The target was a DUF4352 domain-containing protein from Streptomyces, and the sequence used may cover only one domain. Its binding site lay mostly on loops and strands, with some helical residues, and mixed hydrophobic, polar and charged groups.

Target sequence: MHNRSIRRTRRTAAALLCAAGLALGATACNEDTAQDAGSSESPAKDKKPTAPASKGSDTGNNGGSGSDQDSGGTGGTDDKAVDADANKTIPLGQKSALTYKRSKKVATLEVAAQSVAKGSQADLSGLRLESEAKSLQPYYVTMTFKNIGDNSLKYPFLNTPTSLRDGKGNGAKTLITSDDAVKSCPGKDPDDFGPGANATICKIFLLPKGETPSVVYYTGDFDKGPVYWKATKD

Starting binder, a 116-residue nanobody (VHH): EVQLVESGGGLVQAGGSLRLFCAASGFTLSDDFVAWLRQAPGKRREWVALIQIGIGINYADSVKDRFTISRDNAKNTVSLQMNSLKPEDTAIYFCARFDDDGGILWGQGTQVTVSS

Backbone model:
Amino acid sequence: MHNRSIRRTRRTAAALLCAAGLALGATACNEDTAQDAGSSESPAKDKKPTAPASKGSDTGNNGGSGSDQDSGGTGGTDDKAVDADANKTIPLGQKSALTYKRSKKVATLEVAAQSVAKGSQADLSGLRLESEAKSLQPYYVTMTFKNIGDNSLKYPFLNTPTSLRDGKGNGAKTLITSDDAVKSCPGKDPDDFGPGANATICKIFLLPKGETPSVVYYTGDFDKGPVYWKATKD
Amino acid sequence: EVQLVESGGGLVQAGGSLRLFCAASGFTLSDDFVAWLRQAPGKRREWVALIQIGIGINYADSVKDRFTISRDNAKNTVSLQMNSLKPEDTAIYFCARFDDDGGILWGQGTQVTVSS
């Protein structure tokens, strides 16, 4: 089941040992997927749902004509092939067209990691954090989304697939809060996200002090692999 | 097979209590975060409570001080104790596990109905 994805720390931990030339955690070694970045094989069909398995609309996979939801490679967005950046690292701020698929909900989105900003524990003072989390350094990742396909999403979790890693390849811990609980990082997903809609959504991550972000990644469709953005410009 | 199964829902009078359980099978609820969400008729699913090891526990303002989330690693379960229930707590309650890559595993939900 975890294949989708996966990786969990596992790899991260293990990867440390291959110390032989630890070049970059930027390869997003996690995974079942993280280190498999750049692989083009199809993952095995997953029998275990990792994405939300709740009842999707029955039209979620109704990829009728003109829909980009079936875009295994053809579709109305031929400028940049949808999912062309899967398993690749692109510059911060650069937009990527990708398939978003959760359960039966499918859309074609243009996604970008716009910024990675260093936050402050003072911004989190209204939350009930454990002592361990209070010692961590927050980072705010701002993502932008545009629905460039023909399918609408209702109540999507657009920003949940966003993840952050540090320069050692370790994943940052996600801090999930109620909507708008942290004013410096508004994280509310839209209720309706139809064709042409835009959203800017922030997500909070925590890293040990002394570690710095290296890459942001977004997994729109676990069958296609994530898109990675460098966490800094240049 | 990997799945989450909720239990403990039912009909209860206002002011009463229920305890929901979320049992994982086929995997261990260890490193990711687990949340309870709920969906009332005609409304968006909303966060109710979540627990993440090393980070903390957070509650929606509407349930704070009435609900308690807890985790039993030996039984591979998460529970939600719901006290002082109100009619507006009526909803289908879902357990979900969120992994580091943005994957979400949902349970099928359990109905909670609070009558006046």

All structures and outcomes here came from prediction rather than measurement, so real binding may differ. Numbering runs sequentially along each chain, not by an antibody scheme. Each candidate was made by substitution in the current lead, initially the starting nanobody, and compared with it.

The first candidate carried F98→L in CDR3, where phenylalanine had packed against target T160. It ranked better and became the current lead. The pose shifted, and leucine only grazed target T160 and I176. A smaller side chain may have let the nanobody settle more comfortably, though the contacts alone did not explain the gain.

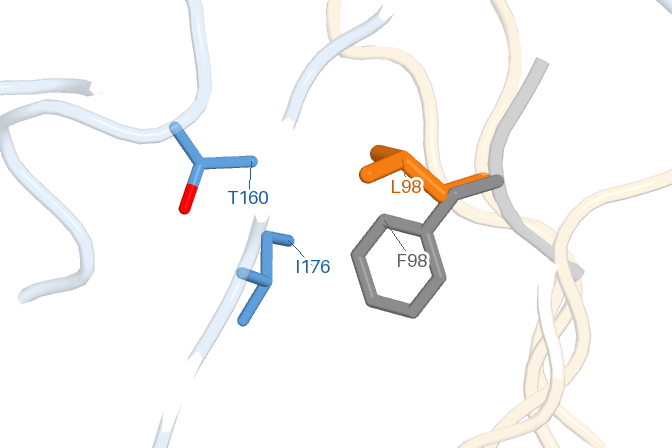
F98→L with target T160 and I176, showing the old side chain in gray, the new one in orange and target residues in blue. Here and below, any dashes link polar atoms that lie close in one sampled model; some don't hold up in repeat predictions, and the text doesn't count them.

D101→G replaced a CDR3 aspartate that formed a salt bridge with target R165 and a hydrogen bond with target Y217. Computed binding went down, and D101 stayed. Glycine made only faint contact with target S163, T219 and F222, and in the shifted pose binder G42 lost its backbone hydrogen bond to target Y155. Losing the carboxylate's polar interactions was the likely cost.

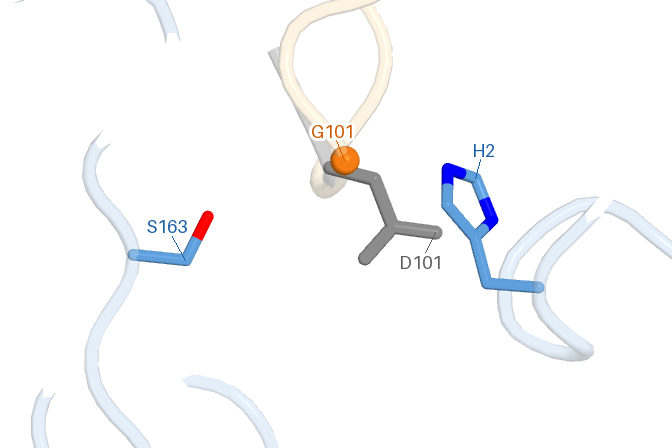
D101→G beside target H2 and S163.

I104→R changed a CDR3 residue resting on target T160. The candidate ranked far worse and was dropped. No reliable pose emerged, so its contacts were unknown; a long, charged side chain may have been hard to accommodate where a compact hydrophobic one had sat.

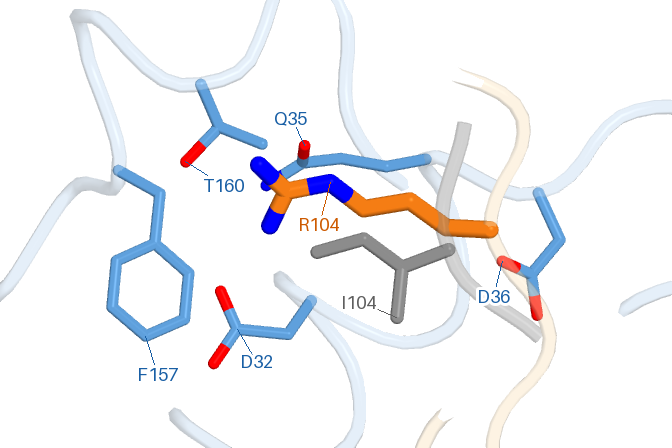
I104→R overlaid on the earlier pose, near target Q35, F157 and T160.

G103→K added a side chain where CDR3 had only brushed target Q35 and F222. Predicted affinity increased sharply, and the substitution was carried forward. In an adjusted pose, lysine packed against target F222. Laying its aliphatic stem on that aromatic residue probably outweighed any repulsion from nearby target K47.

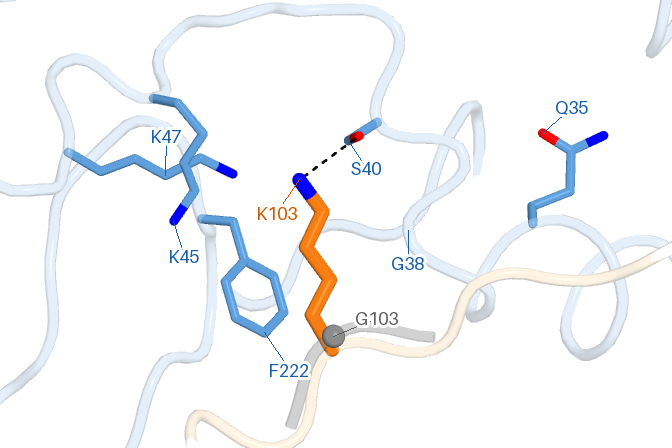
G103→K with target Q35, K47 and F222.

In CDR2, I55→Q altered a residue that packed against target K173 and shared a backbone-to-backbone hydrogen bond with target E130. The modelled interaction got much weaker, so isoleucine was retained. The variant could not be placed with confidence. Glutamine has the same backbone groups, which suggested that the hydrophobic side chain helped hold this loop in position.

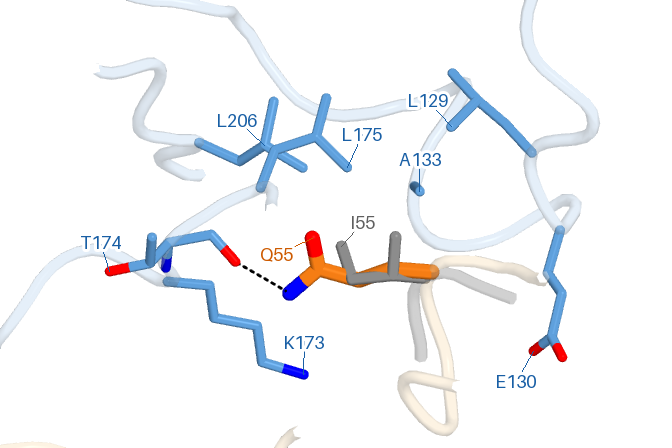
I55→Q among target E130, K173, L175 and L206.

N58→D/G102→S combined changes in CDR2 and CDR3. Binder N58 had hydrogen-bonded to the backbone of target I176, while G102 lay loosely against target T160, P161, S163 and F222. The pair underperformed in silico and was discarded. Serine packed against target P161 and hydrogen-bonded to target S163 and the T162 backbone. However, the pose moved, binder D58 found no stable partner, and binder D100 lost its backbone hydrogen bond to target S163. Aspartate lacks asparagine's donor group, a possible cause, but neither substitution was tested alone.

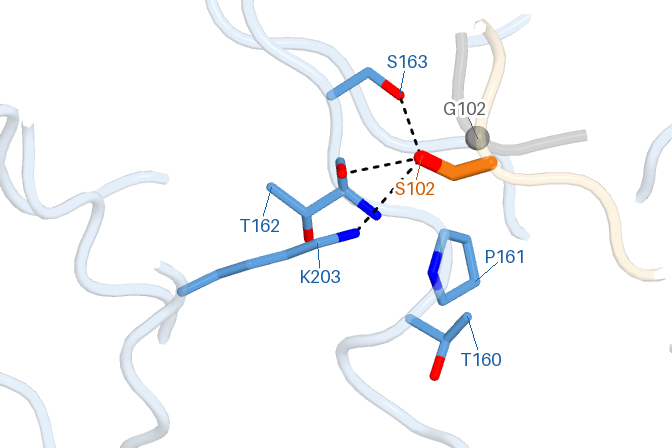
G102→S with target P161, T162 and S163.

G26→V fell in CDR1, at a position without persistent target contact. Computed binding was essentially unchanged, and the current lead stood. Although the pose shifted, valine also stayed off the target, presumably too distant to matter.

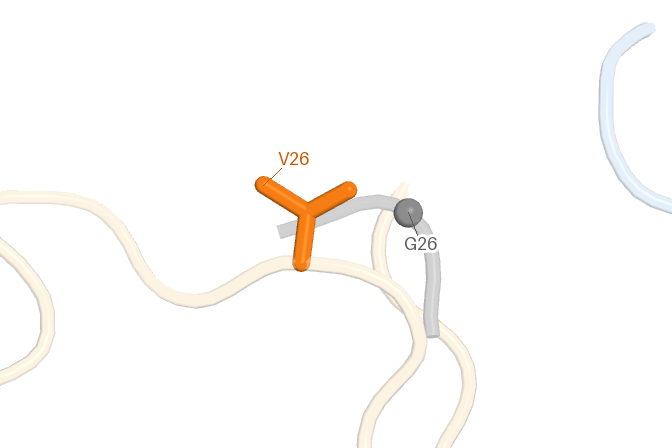
G26→V, with no target residue close enough to draw.

F33→N/G102→N replaced a CDR1 ring that leaned on target I176, together with the CDR3 glycine lying lightly against target P161 and its neighbours. This candidate outperformed the current lead in silico and replaced it. Binder N33 had no lasting contact, but N102 packed against target P161 and hydrogen-bonded to target S163, T174 and the T162 backbone. As the pose shifted, binder Q52 gained packing and a hydrogen bond with target I176, and binder I55 reached target A133, while binder D100 lost its bond to target S163. The new polar network plausibly helped, though its effect could not be separated from removal of the ring.

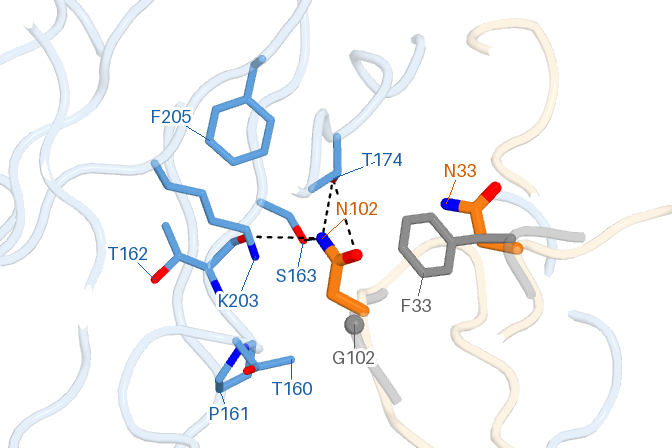
F33→N/G102→N with target P161, T162, S163 and T174.

I53→Q/G56→Y changed CDR2 residues that had just skimmed target K173 and E130, respectively. The candidate ranked about the same and was not adopted. Glutamine made no steady contact, whereas tyrosine packed against target L127, R128, L129 and L175 and hydrogen-bonded to the target I176 backbone. In the altered pose, binder Q52 gained a bond to the target T174 backbone, but binder G42, R44 and I55 lost interactions with target Y155, P190 and L175, respectively. Gains and losses may have cancelled.

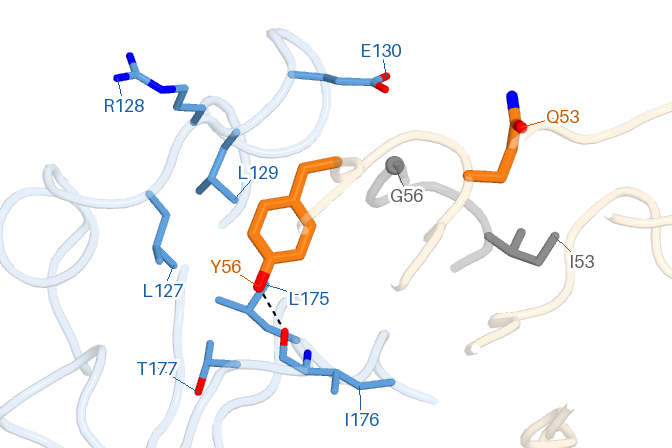
I53→Q/G56→Y with target L127, R128, L129, L175 and I176.

N102→V/K103→I put branched hydrophobic residues in CDR3, where asparagine had hydrogen-bonded to target T162, S163 and T174 and lysine had packed against target E41 and F222. Predicted affinity decreased steeply, and neither was kept. The pose changed, with valine against target P43, A44 and K45 and isoleucine against P43. Binder Q52 and D100 gained bonds to target T174, but binder L37, I55 and D101 lost interactions with target F157, L175 and Y217, respectively. Valine's side chain cannot hydrogen-bond, which probably contributed, although losing lysine may also have mattered.

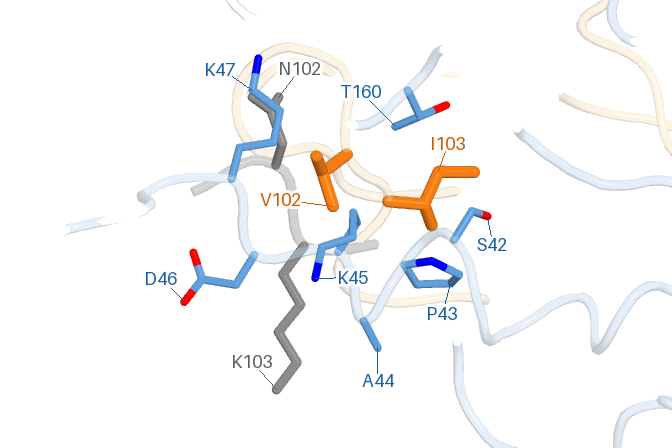
N102→V/K103→I near target P43, A44 and K45.

N58→V revisited a CDR2 asparagine that by then only grazed target R128. The modelled interaction held level, and N58 remained. Valine lightly touched target I176, T177 and S178 in a shifted pose, apparently trading one marginal contact for another.

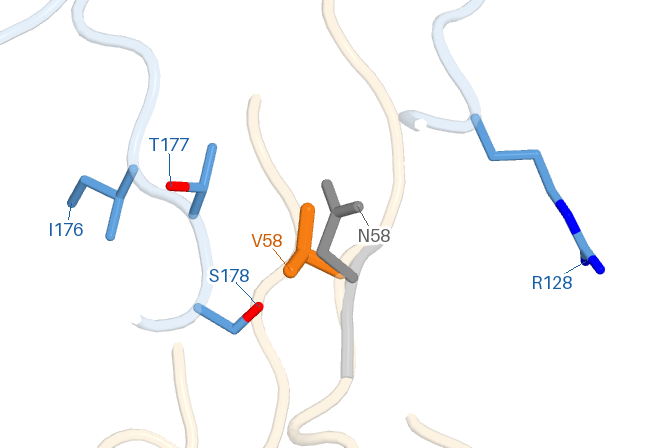
N58→V with target R128, I176, T177 and S178.

G56→R/D101→Y enlarged a CDR2 glycine in slight contact with target E130, and a CDR3 aspartate that packed against target P49 and Y217 and hydrogen-bonded to the latter. The candidate heavily underperformed in silico and was set aside. It yielded no trustworthy pose. Position 56 had tolerated bulk and D101→G had ranked worse, so losing aspartate was a reasonable suspect, but arginine could not be excluded.

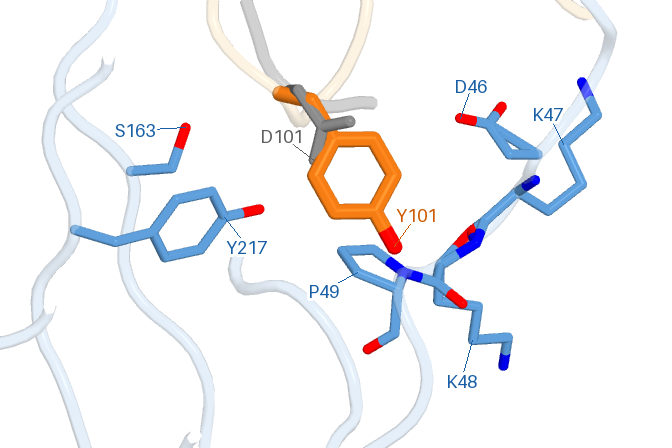
D101→Y overlaid on the earlier pose, near target P49, S163 and Y217.

D31→N neutralized a CDR1 residue with no consistent target partner. Predicted affinity stayed about the same, leaving the current lead in place. The pose moved, but asparagine found no partner either, suggesting that this charge mattered little.

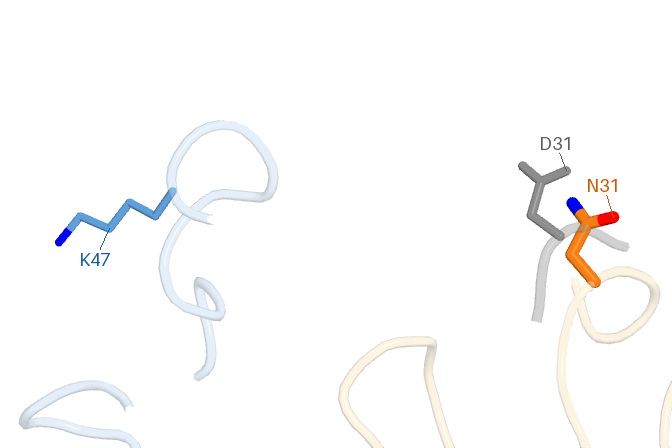
D31→N with target K47.

Q52→L/I53→Y changed adjacent CDR2 residues. Glutamine had packed against target I176 and hydrogen-bonded to its backbone, while isoleucine scarcely reached target K173. Computed binding went up, and both substitutions were carried forward. Leucine nestled against target L175 and I176, and tyrosine still only brushed K173. With the pose shifted, binder W47 packed against target F157, N58 hydrogen-bonded to the target I176 backbone, and N102 packed against target T174. A closer hydrophobic match at position 52 was plausible, although neither change was isolated.

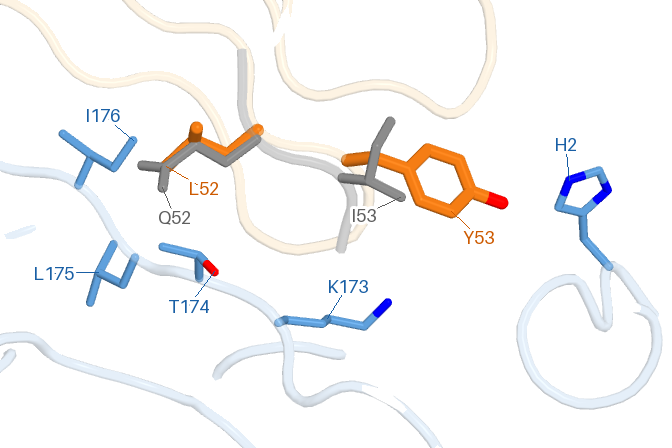
Q52→L/I53→Y along target K173, T174, L175 and I176.

L52→I swapped that leucine, seated on target L175 and I176, for its isomer. The candidate ranked far worse, and leucine was kept. Isoleucine merely grazed target T174, and the pose moved: binder I55 and N102 lost packing against target L175 and T174, respectively, and binder D101 lost its backbone bond to target S163. Branching nearer the backbone probably spoiled the fit despite similar hydrophobicity.

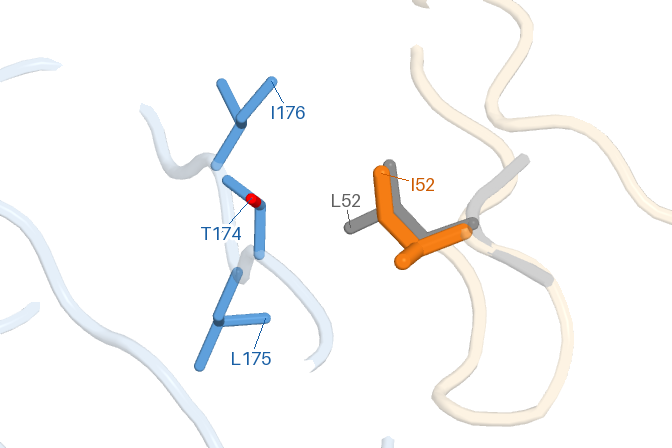
L52→I beside target T174, L175 and I176.

The best design overall carried F33→N/Q52→L/I53→Y/F98→L/G102→N/G103→K. It ranked far better than the starting nanobody, and its interface was predicted with confidence.

Final sequence: EVQLVESGGGLVQAGGSLRLFCAASGFTLSDDNVAWLRQAPGKRREWVALILYGIGINYADSVKDRFTISRDNAKNTVSLQMNSLKPEDTAIYFCARLDDDNKILWGQGTQVTVSS

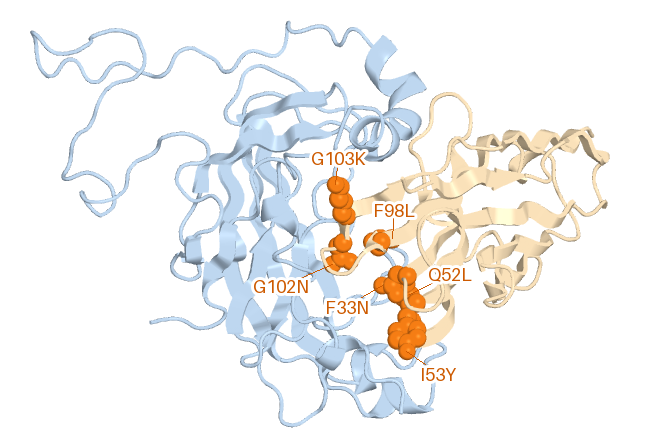
The whole final complex, with the target pale blue, the binder pale orange and side chains differing from the start as orange spheres.

The predictions favored a binder with well-fitted hydrophobic side chains in CDR2: leucine at 52 against target L175 and I176, and isoleucine at 55 against target K173, L175 and L206. In CDR3 they favored aspartate at 101 for target R165 and Y217, lysine at 103 against target F222, isoleucine at 104 against target F157 and T160, and leucine over phenylalanine at 98. Asparagine at 102 supplied hydrogen bonds to target T162, S163 and T174, though its support came only from paired substitutions. Unvaried binder residues completed the modelled interface: L37, R45, W47 and W106 surrounded target F157, L50 met target I176, and R44 formed a salt bridge with target D191.

The predictions disfavored removing the acid at binder position 101, β-branching at 52, glutamine at 55, arginine at 104, and branched hydrophobic residues at 102 and 103 together. Substitutions away from the contacts, at 26 and 31, offered no computed benefit, and new local contacts did not reliably help when others were lost across the interface.